# Reviewing an antibody Fv against a Kutzneria ABM domain

The binder covers a surface made mostly of loops on an ABM domain-containing protein from Kutzneria. Its heavy variable domain (VH) lies across one loop bearing arginine, proline and glycine and another rich in acidic residues. Its light variable domain (VL) covers a helical stretch and the largely nonpolar loop that follows.

Target sequence: MILTIAEIRVRPGCDEAFVAAHRDGAGRILATPGCRSARLTRSVEDPDRFLVISEWDCPLPHEEHLSGWSAVVGEYLQAPAVVEHHTQVLHHRGEI

Starting design: VH: QVQLVQSGAEVKKPGASVKVSCKASGYNVTSSAMHWVRQAPGQGLEWMGRITFKYGKTKYAPRLQDRVTMTRDTSTSTVYMELSSLRSEDTAVYYCASEKGDDEYWGQGTTVTVSS VL: DVVMTQSPLSLPVTLGQPASISCKSSQSVLDSSGISFLNWFQQRPGQSPRRLIYQASKRAPGVPDRFSGSGSGTDFTLKISRVEAEDVGVYYCLQVGPDYELFGQGTRLEIK

Modelled complex:
Amino acid sequence: MILTIAEIRVRPGCDEAFVAAHRDGAGRILATPGCRSARLTRSVEDPDRFLVISEWDCPLPHEEHLSGWSAVVGEYLQAPAVVEHHTQVLHHRGEI
Amino acid sequence: QVQLVQSGAEVKKPGASVKVSCKASGYNVTSSAMHWVRQAPGQGLEWMGRITFKYGKTKYAPRLQDRVTMTRDTSTSTVYMELSSLRSEDTAVYYCASEKGDDEYWGQGTTVTVSS
Amino acid sequence: DVVMTQSPLSLPVTLGQPASISCKSSQSVLDSSGISFLNWFQQRPGQSPRRLIYQASKRAPGVPDRFSGSGSGTDFTLKISRVEAEDVGVYYCLQVGPDYELFGQGTRLEIK
């Protein structure tokens, strides 16, 4: 299982429009073969900075690109995404 | 009417600091970013950095990051650019530029002259 | 280190004729999304700069449709379909990266 972390910077003033458009973008990520999950997080410290965090079959069986995603959200992007891939080493969950 | 009004011309000696202001009016500054761009006499444009208005998050050009500081005052809709350890090469016109969505506005420029 | 190179540096053009300005990056500006984060600016004599193009090919609001941008990867072009007297000035490309932005050295457009 591979965890993909994409740092996204949106154009100033476009944060809410990006979030709205990403609802369709998330569907396109999830439709990609091998994708197990996708979540969008927003930085508390910088509301124009987001992470798209997704889980993939290991090894990634198909395309690693998010081609359909940019068609939906591309107009709201300020700069190139910074993408990293991680393997999960440990996962501890608190009780609540 | 949207305006970015910059502070007046400055004459400084090498080793000093300069602080240029840029006051925004005529639009909601909250979700905007302010860029600083300078232009030495007869030269091209150089991006110095930007600050977001709401939370004051900064990015600086690597060449200047040790000497430049940007701040903002939300109560006056004003951003500041401070450049320290001035050299003659820092003689330039300094522009502020606001970015919000598709909109972009520029200040009139501030001439900073560094001479002994 | 990324270097943005414009050509030509000086471009004399006859009124009403097309003009073409090149910007080349030493590293690709295309990211995995297929978007090129490359802007074009115009600076008329004695004026502040003005954005013409963003994301390589999108016109900024209020920019006439005689201005168009194209290209991807390392090679980008600004075209003016019919040069007007008000188009005199210096044109800059700007690469927008994750952490900082970088201008080309500029192209001076003149009417001959």
């Amino acid at each position: 299982m591979i965890l993909t972390i994409a740092e996204i910077r949106v154009r100033p003033g476009c944060d809410e429009a990006f979030v709205a458009a990403h609802r369709d973008g998330a569907g396109r990520i999830l439709a990609t073969p091998g994708c197990r999950s996708a979540r969008l997080t927003r930085s508390v410290e910088d509301p124009d900075r987001f992470l798209v965090i997704s889980e993939w079959d290991c090894p990634l069986p198909h395309e690693e690109h998010l081609s359909g995603w940019s068609a939906v959200v591309g107009e709201y992007l300020q700069a190139p995404a910074v993408v990293e891939h991680h393997t999960q080493v440990l996962h501890h969950r608190g009780e609540i | 009417q949207v305006q970015l009004v910059q502070s007046g011309a400055e004459v400084k000696k090498p080793g000093a600091s300069v602080k240029v202001s840029c006051k925004a009016s005529g639009y909601n500054v909250t979700s905007s970013a302010m860029h600083w761009v300078r232009q030495a006499p007869g030269q091209g444009l150089e991006w110095m950095g930007r600050i977001t208005f709401k939370y004051g998050k900064t990015k600086y050009a690597p060449r200047l990051q040790d000497r430049v500081t940007m701040t903002r005052d939300t109560s006056t809709s004003t951003v500041y650019m401070e450049l320290s350890s001035l050299r003659s090469e820092d003689t330039a016109v300094y522009y502020c530029a606001s970015e919000k969505g598709d909109d972009e506005y520029w200040g009139q420029g501030t001439t900073v002259t560094v001479s002994s | 280190d990324v270097v943005m190179t414009q050509s030509p540096l000086s471009l004399p053009v006859t009124l009403g004729q097309p003009a073409s300005i090149s910007c080349k990056s030493s590293q690709s500006v295309l990211d995995s999304s297929g978007i090129s984060f490359l802007n074009w600016f115009q600076q008329r004599p004695g004026q502040s700069p003005r954005r013409l193009i963003y994301q390589a090919s999108k016109r900024a609001p209020g920019v006439p449709d005689r201005f168009s941008g194209s290209g991807s990867g390392t090679d980008f072009t600004l075209k003016i379909s019919r040069v007007e007297a008000e188009d005199v000035g210096v044109y800059y490309c700007l690469q927008v990266g994750p952490d900082y932005e970088l201008f080309g050295q500029g192209t001076r457009l003149e009417i001959k």

All structures and binding outcomes here come from computational prediction, and none has been measured in an experiment. Numbering is sequential along each chain and follows no antibody scheme. Binder residues carry a VH or VL label, and unlabelled residues belong to the target. Each trial mutates the baseline, the best design so far, and is compared with it.

## 1. VL D31Y

VL D31, in CDR-L1, rests against P80 and hydrogen-bonds to the backbone of A81. With tyrosine here, the predicted binding verdict is: worsened.

The variant has no reliable pose, so its contacts cannot be read. A short carboxylate is well suited to accepting a backbone hydrogen bond, and tyrosine probably reaches too far to replace it. The baseline keeps aspartate.

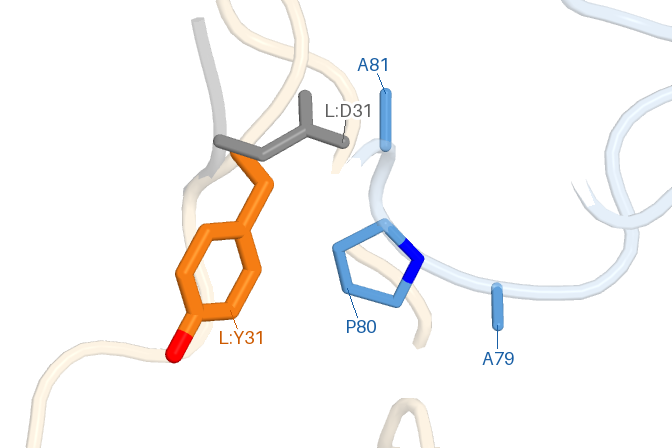
VL D31Y beside A79, P80 and A81, with the old side chain in gray, the new one in orange and target residues in blue. Each close-up shows one of several predicted models, with close polar atoms joined by dashes; the text counts only contacts that most of the models share.

## 2. VH E99W

VH E99, in CDR-H3, lies against P12 and hydrogen-bonds to Q78, linking separate target loops. Predicted binding after VH E99W is much weaker.

The model cannot place this binder with confidence. Tryptophan can stack on proline, but it likely crowds this spot and cannot accept a hydrogen bond as glutamate does. The mutation is dropped.

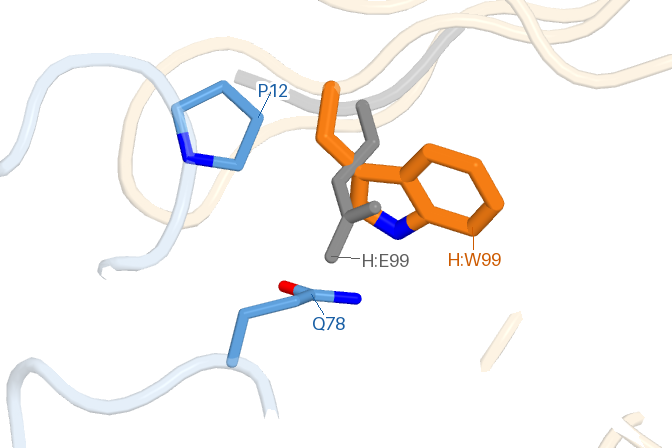
VH E99W with target P12 and Q78.

## 3. VH E99G

Glycine now replaces the same glutamate, removing the side chain that meets P12 and Q78. Should this mutation be made, recognition of the target is expected to deteriorate sharply.

Again no dependable pose emerges. Crowding cannot account for both tryptophan and glycine, so the likelier shared cause is loss of glutamate's own reach and hydrogen bonding. VH E99 stays.

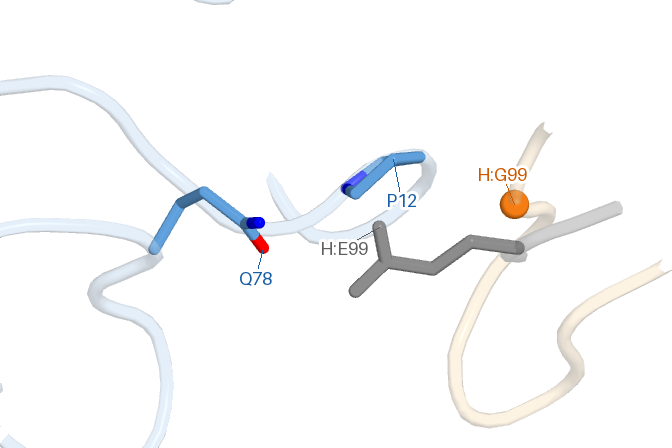
VH E99G next to P12 and Q78.

## 4. VL F37I

VL F37, in CDR-L1, spreads its ring over L77, Q78, A79 and P80. The computed verdict for isoleucine in its place: binding is greatly worsened.

The binder's position becomes uncertain. Isoleucine is still hydrophobic, but its short, branched shape probably cannot cover the loop as a flat ring does. The baseline is unchanged.

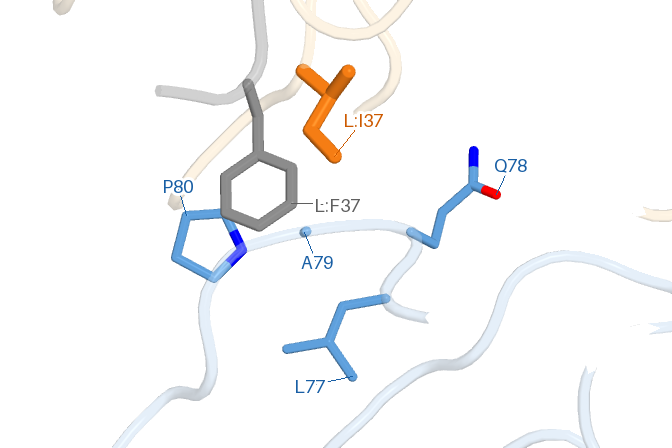
VL F37I against L77, Q78, A79 and P80.

## 5. VH T52K

VH T52, in CDR-H2, makes no consistent contact with the target. After VH T52K, predicted binding is stronger.

The lysine forms salt bridges with D46 and D48. Its length and positive charge appear to let it engage an acidic loop that threonine leaves unused. This single mutation enters the baseline.

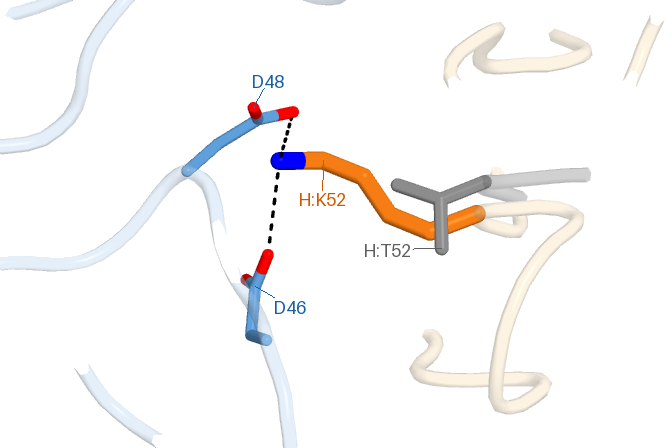
VH T52K with target D46 and D48.

## 6. VH S32L, VH Y55R and VL P98M

VH S32 grazes P12, VH Y55 lies against E45 and P47, and VL P98 in CDR-L3 meets V82. Should all three be mutated, the model expects recognition to deteriorate severely.

There is no trustworthy pose to inspect. Replacing two rigid rings with flexible chains may cost packing, even though arginine's charge would seem to suit the acidic loop. No mutation can be blamed individually, and none is kept.

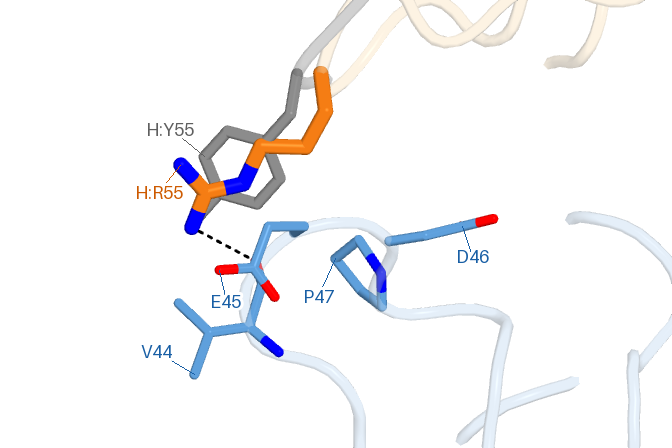
VH Y55R near V44, E45, D46 and P47.

## 7. VH S31D, VH D102L and VL S33T

VH S31 makes a backbone-to-backbone hydrogen bond with G13, VH D102 forms a salt bridge with R11, and VL S33 has a backbone hydrogen bond with S70. The predicted verdict for this set: binding is improved.

VH D31 and VL T33 preserve those hydrogen bonds, and the threonine adds packing on L77. VH L102 lies against R11, plausibly using the nonpolar stem of the arginine. Elsewhere, VH K57 loses E45 and VH G101 loses its backbone hydrogen bond to R11. Added packing may outweigh the lost polar contacts, but the credit cannot be divided. All three mutations join the baseline.

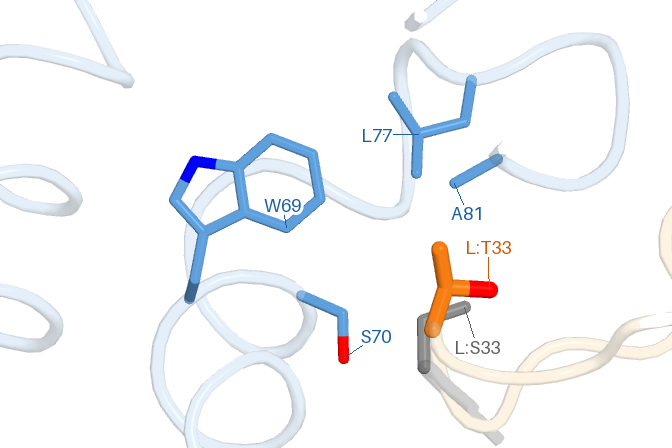
VL S33T among W69, S70, L77 and A81.

## 8. VH E99Y, VL T33N, VL I35M and VL F37L

VH E99 links P12 and Q78. In CDR-L1, VL T33 meets S70 and L77, VL I35 covers G74, and VL F37 spans L77 to P80. Modelled binding after these four mutations is far weaker.

No convincing pose is found. The set alters both VH E99 and VL F37, each already sensitive alone, so it says little about the other two positions. It is discarded.

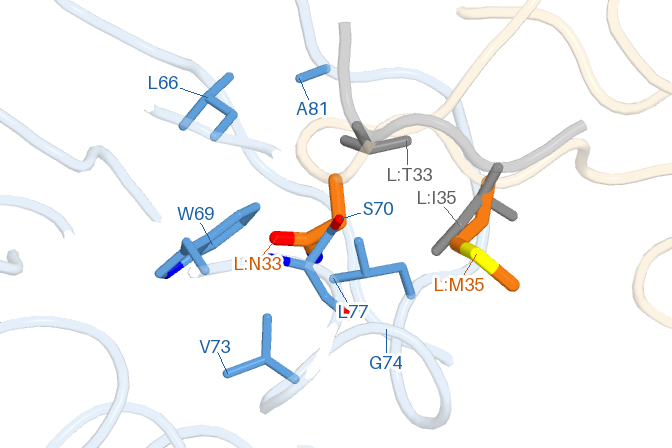
VL T33N and VL I35M near S70, G74 and L77, with the variant laid onto the earlier design's pose.

## 9. VH E99I, VH G101Q, VL V29W and VL Q55L

VH E99 contacts P12 and Q78, and VH G101 pairs its backbone with that of P12. VL V29 touches P80, while VL Q55 in CDR-L2 hydrogen-bonds to the backbone of G74 and L77. With these mutations made, recognition is predicted to deteriorate markedly.

The complex is too uncertain to yield contacts. Leucine cannot make the side-chain hydrogen bonds of VL Q55, though losing VH E99 might be enough to explain the result. The baseline stands.

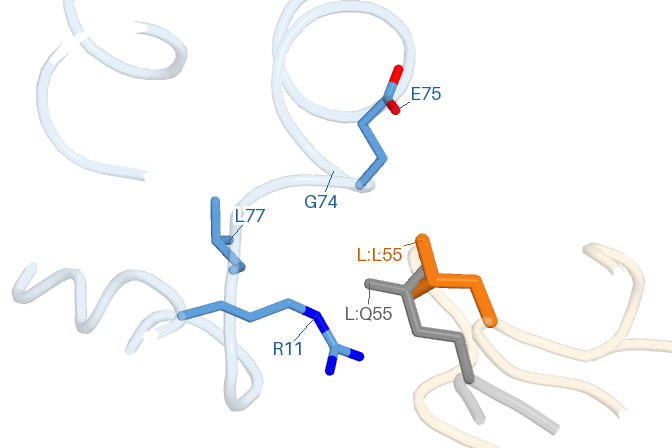
VL Q55L with R11, G74, E75 and L77.

## 10. VH K52R, VH K54E and VH G101Y

VH K52 forms salt bridges with D46 and D48, VH K54 brushes P47, and VH G101 bonds to the P12 backbone. The computed binding verdict for the three mutations: greatly worsened.

The model settles on no clear pose. Arginine preserves the charge at VH 52, but VH E54 brings negative charge toward an acidic loop, and VH Y101 adds a rigid ring beside a backbone contact. Any of these changes could contribute, and none is retained.

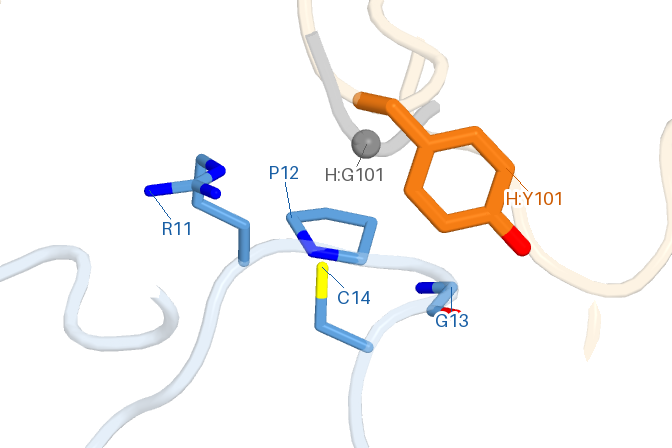
VH G101Y beside R11, P12, G13 and C14, with the variant laid onto the earlier design's pose.

## 11. VH G101R

VH G101 holds P12 through its backbone alone. Predicted binding after VH G101R is about the same.

Arginine keeps that bond, adds a hydrogen bond to the G13 backbone, and lies along G13 and C14. VH K57 shifts from D46 to E45. The position evidently has room for a long, flexible side chain, but the extra contacts do not explain the level outcome. The baseline keeps glycine.

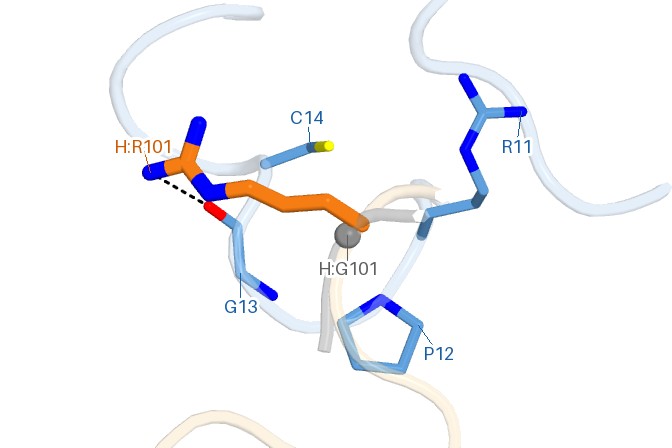
VH G101R with R11, P12, G13 and C14.

## 12. VH K57I

VH K57, in CDR-H2, leans on D46. Should isoleucine replace it, recognition is expected to continue essentially unaltered.

Isoleucine also leans on D46, while VL T33 loses touch with L77. Unlike VH K52, this lysine makes no salt bridge, which may be why its charge is dispensable. The mutation is not carried forward.

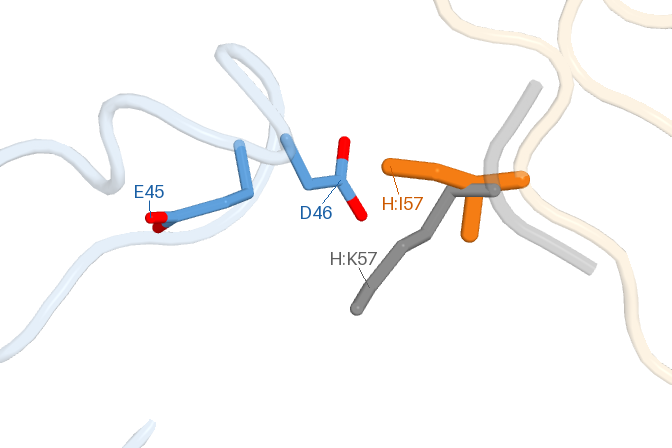
VH K57I beside E45 and D46.

## 13. VL F37M, VL K58H and VL G97W

VL F37 covers L77 to P80. VL K58 only skims E75, and VL G97 lightly touches R9, A79 and P80. The predicted verdict on these mutations: binding is much worsened.

VL M37 reaches the same residues as the ring did, VL H58 has no stable contact, and VL W97 merely grazes A79 and P80. The contacts do not explain so large a drop. Methionine may fit less snugly, or tryptophan may strain CDR-L3. The set is dropped.

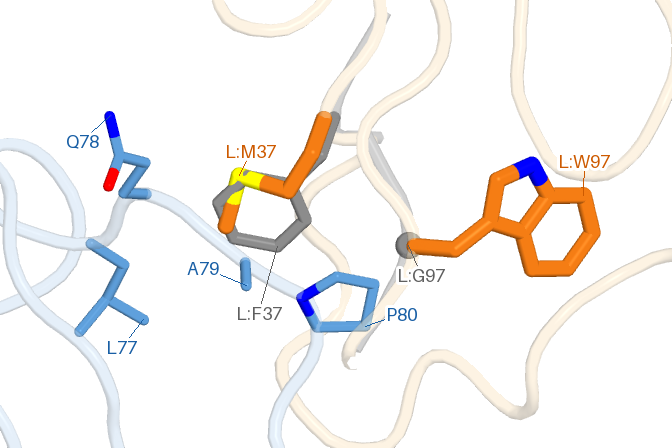
VL F37M and VL G97W near L77, Q78, A79 and P80.

## 14. VH Y55M, VL S32R and VL F37M

VH Y55 rests on P47, VL S32 lies at the edge of L66, A81 and V83, and VL F37 covers L77 to P80. Computed binding after these mutations is much weaker.

No reliable pose remains. Two aromatic contacts with proline are removed and a charge arrives beside nonpolar residues, all plausible costs that this trial cannot separate. The baseline is unchanged.

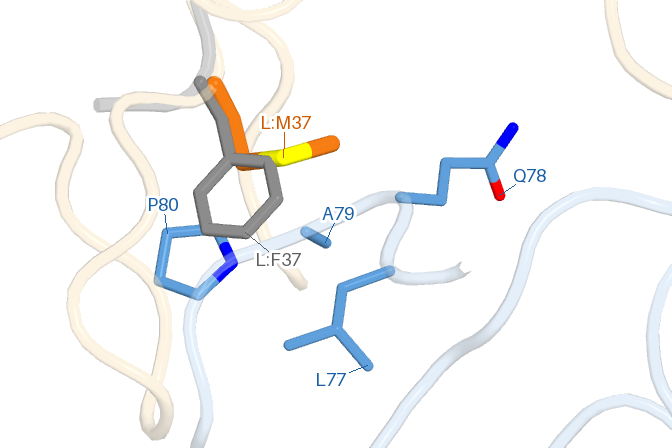
VL F37M over L77, Q78, A79 and P80, with the variant laid onto the earlier design's pose.

## 15. VH M34F, VH G101R, VL S32V and VL D99N

VH M34 and VL D99 have no regular target contact. VH G101 bonds to the P12 backbone, and VL S32 brushes L66, A81 and V83. Should these four mutations be made, recognition is predicted to improve.

VH R101 keeps the P12 bond and again engages G13 and C14. VL V32 now packs against E63 and L66, while VL T33 loses L77. VH F34 and VL N99 still make no steady contact. Since VH G101R alone is neutral, the gain probably needs at least one other mutation. Valine's packing is a reasonable candidate, though indirect effects are possible. All four enter the baseline.

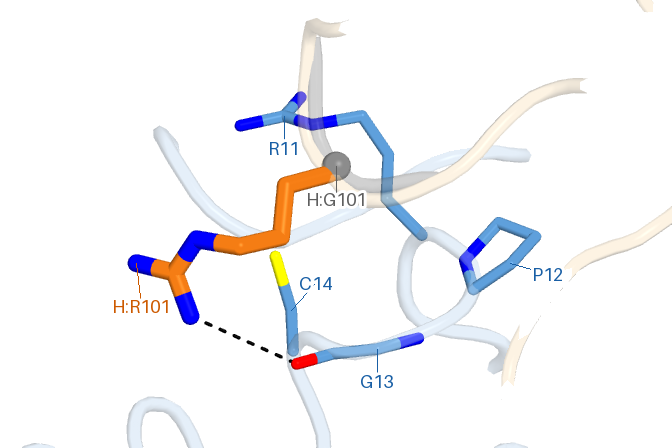
VH G101R alongside R11, P12, G13 and C14.

## 16. VL F37L

Leucine alone now replaces the VL F37 ring that covers L77 to P80. The modelled binding verdict: greatly worsened.

The pose is again uncertain. Leucine lacks isoleucine's branch next to the backbone yet also fares badly, suggesting that the ring's broad, flat face is what matters. Phenylalanine stays.

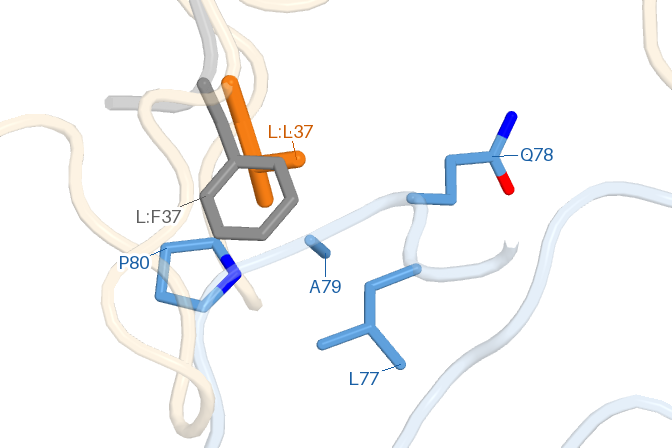
VL F37L against L77, Q78, A79 and P80, with the variant laid onto the earlier design's pose.

## 17. VH S32R, VH E99I, VH K100D and VH R101Y

VH S32 and VH K100 graze P12, VH E99 links P12 and Q78, and VH R101 runs along P12 to C14. Predicted binding after these mutations is far weaker.

VH R32 still only grazes P12, and VH I99 has no lasting contact. VH D100 forms a salt bridge with R11, and VH Y101 moves onto R11 as VH L102 leaves it. VL I35 gains S70. The new contacts apparently cannot compensate for losing the hold on P12 to C14 and on Q78. The set is not kept.

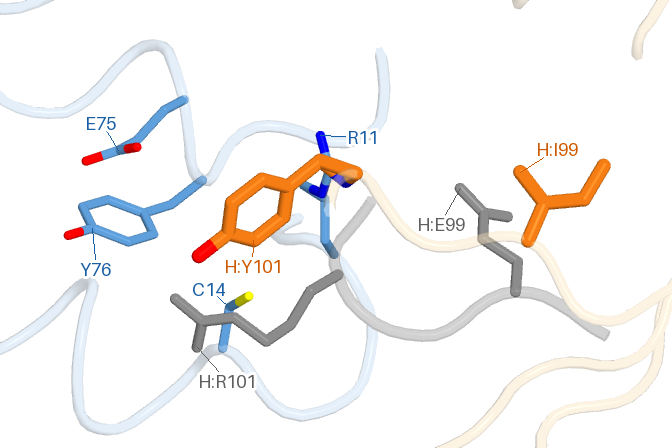
VH R101Y and VH E99I with R11, C14, E75 and Y76, with the old binder laid onto the new pose.

## The best design and what the target wants

The best design is the baseline from trial 15. It carries VH S31D, M34F, T52K, G101R and D102L, together with VL S32V, S33T and D99N. Its predicted binding is far better than that of the starting design, and its interface is modelled with confidence.

Final sequence: VH: QVQLVQSGAEVKKPGASVKVSCKASGYNVTDSAFHWVRQAPGQGLEWMGRIKFKYGKTKYAPRLQDRVTMTRDTSTSTVYMELSSLRSEDTAVYYCASEKRLDEYWGQGTTVTVSS VL: DVVMTQSPLSLPVTLGQPASISCKSSQSVLDVTGISFLNWFQQRPGQSPRRLIYQASKRAPGVPDRFSGSGSGTDFTLKISRVEAEDVGVYYCLQVGPNYELFGQGTRLEIK

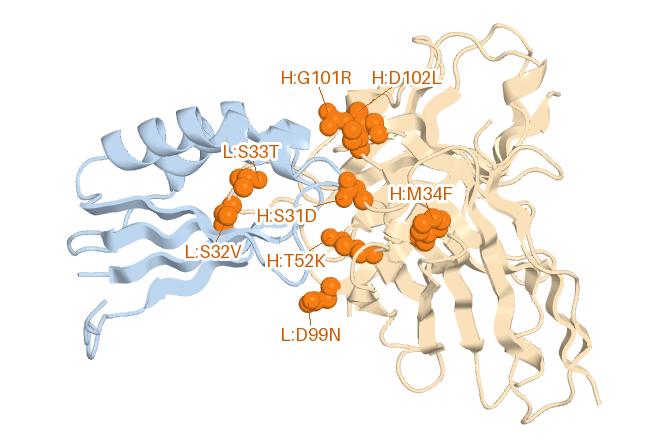
The final complex, with the target in pale blue, the binder in pale orange and side chains that differ from the start as orange spheres.

The predictions most clearly favor glutamate at VH 99, linking P12 and Q78, and phenylalanine at VL 37, covering L77 to P80. They also favor aspartate at VL 31 for the A81 backbone and lysine at VH 52 for D46 and D48. Single mutations support each of these choices.

Evidence from combined mutations is less specific. It is consistent with keeping VH Y55 on P47, VL Q55 against the G74 and L77 backbone, and VL P98 on V82. It also supports leucine at VH 102 against R11, and small branched side chains at VL 32 and VL 33 against the helical surface from E63 to S70. VH 101 accepts glycine or arginine, both of which keep the P12 backbone bond, and VH 57 accepts lysine or isoleucine.

The predictions argue against replacing VH E99, trading the VL F37 ring for an aliphatic chain, or putting a bulky ring at VL 31. Extra contacts do not by themselves promise better predicted binding, least of all when they come at the expense of the hold on P12 and on L77 to P80.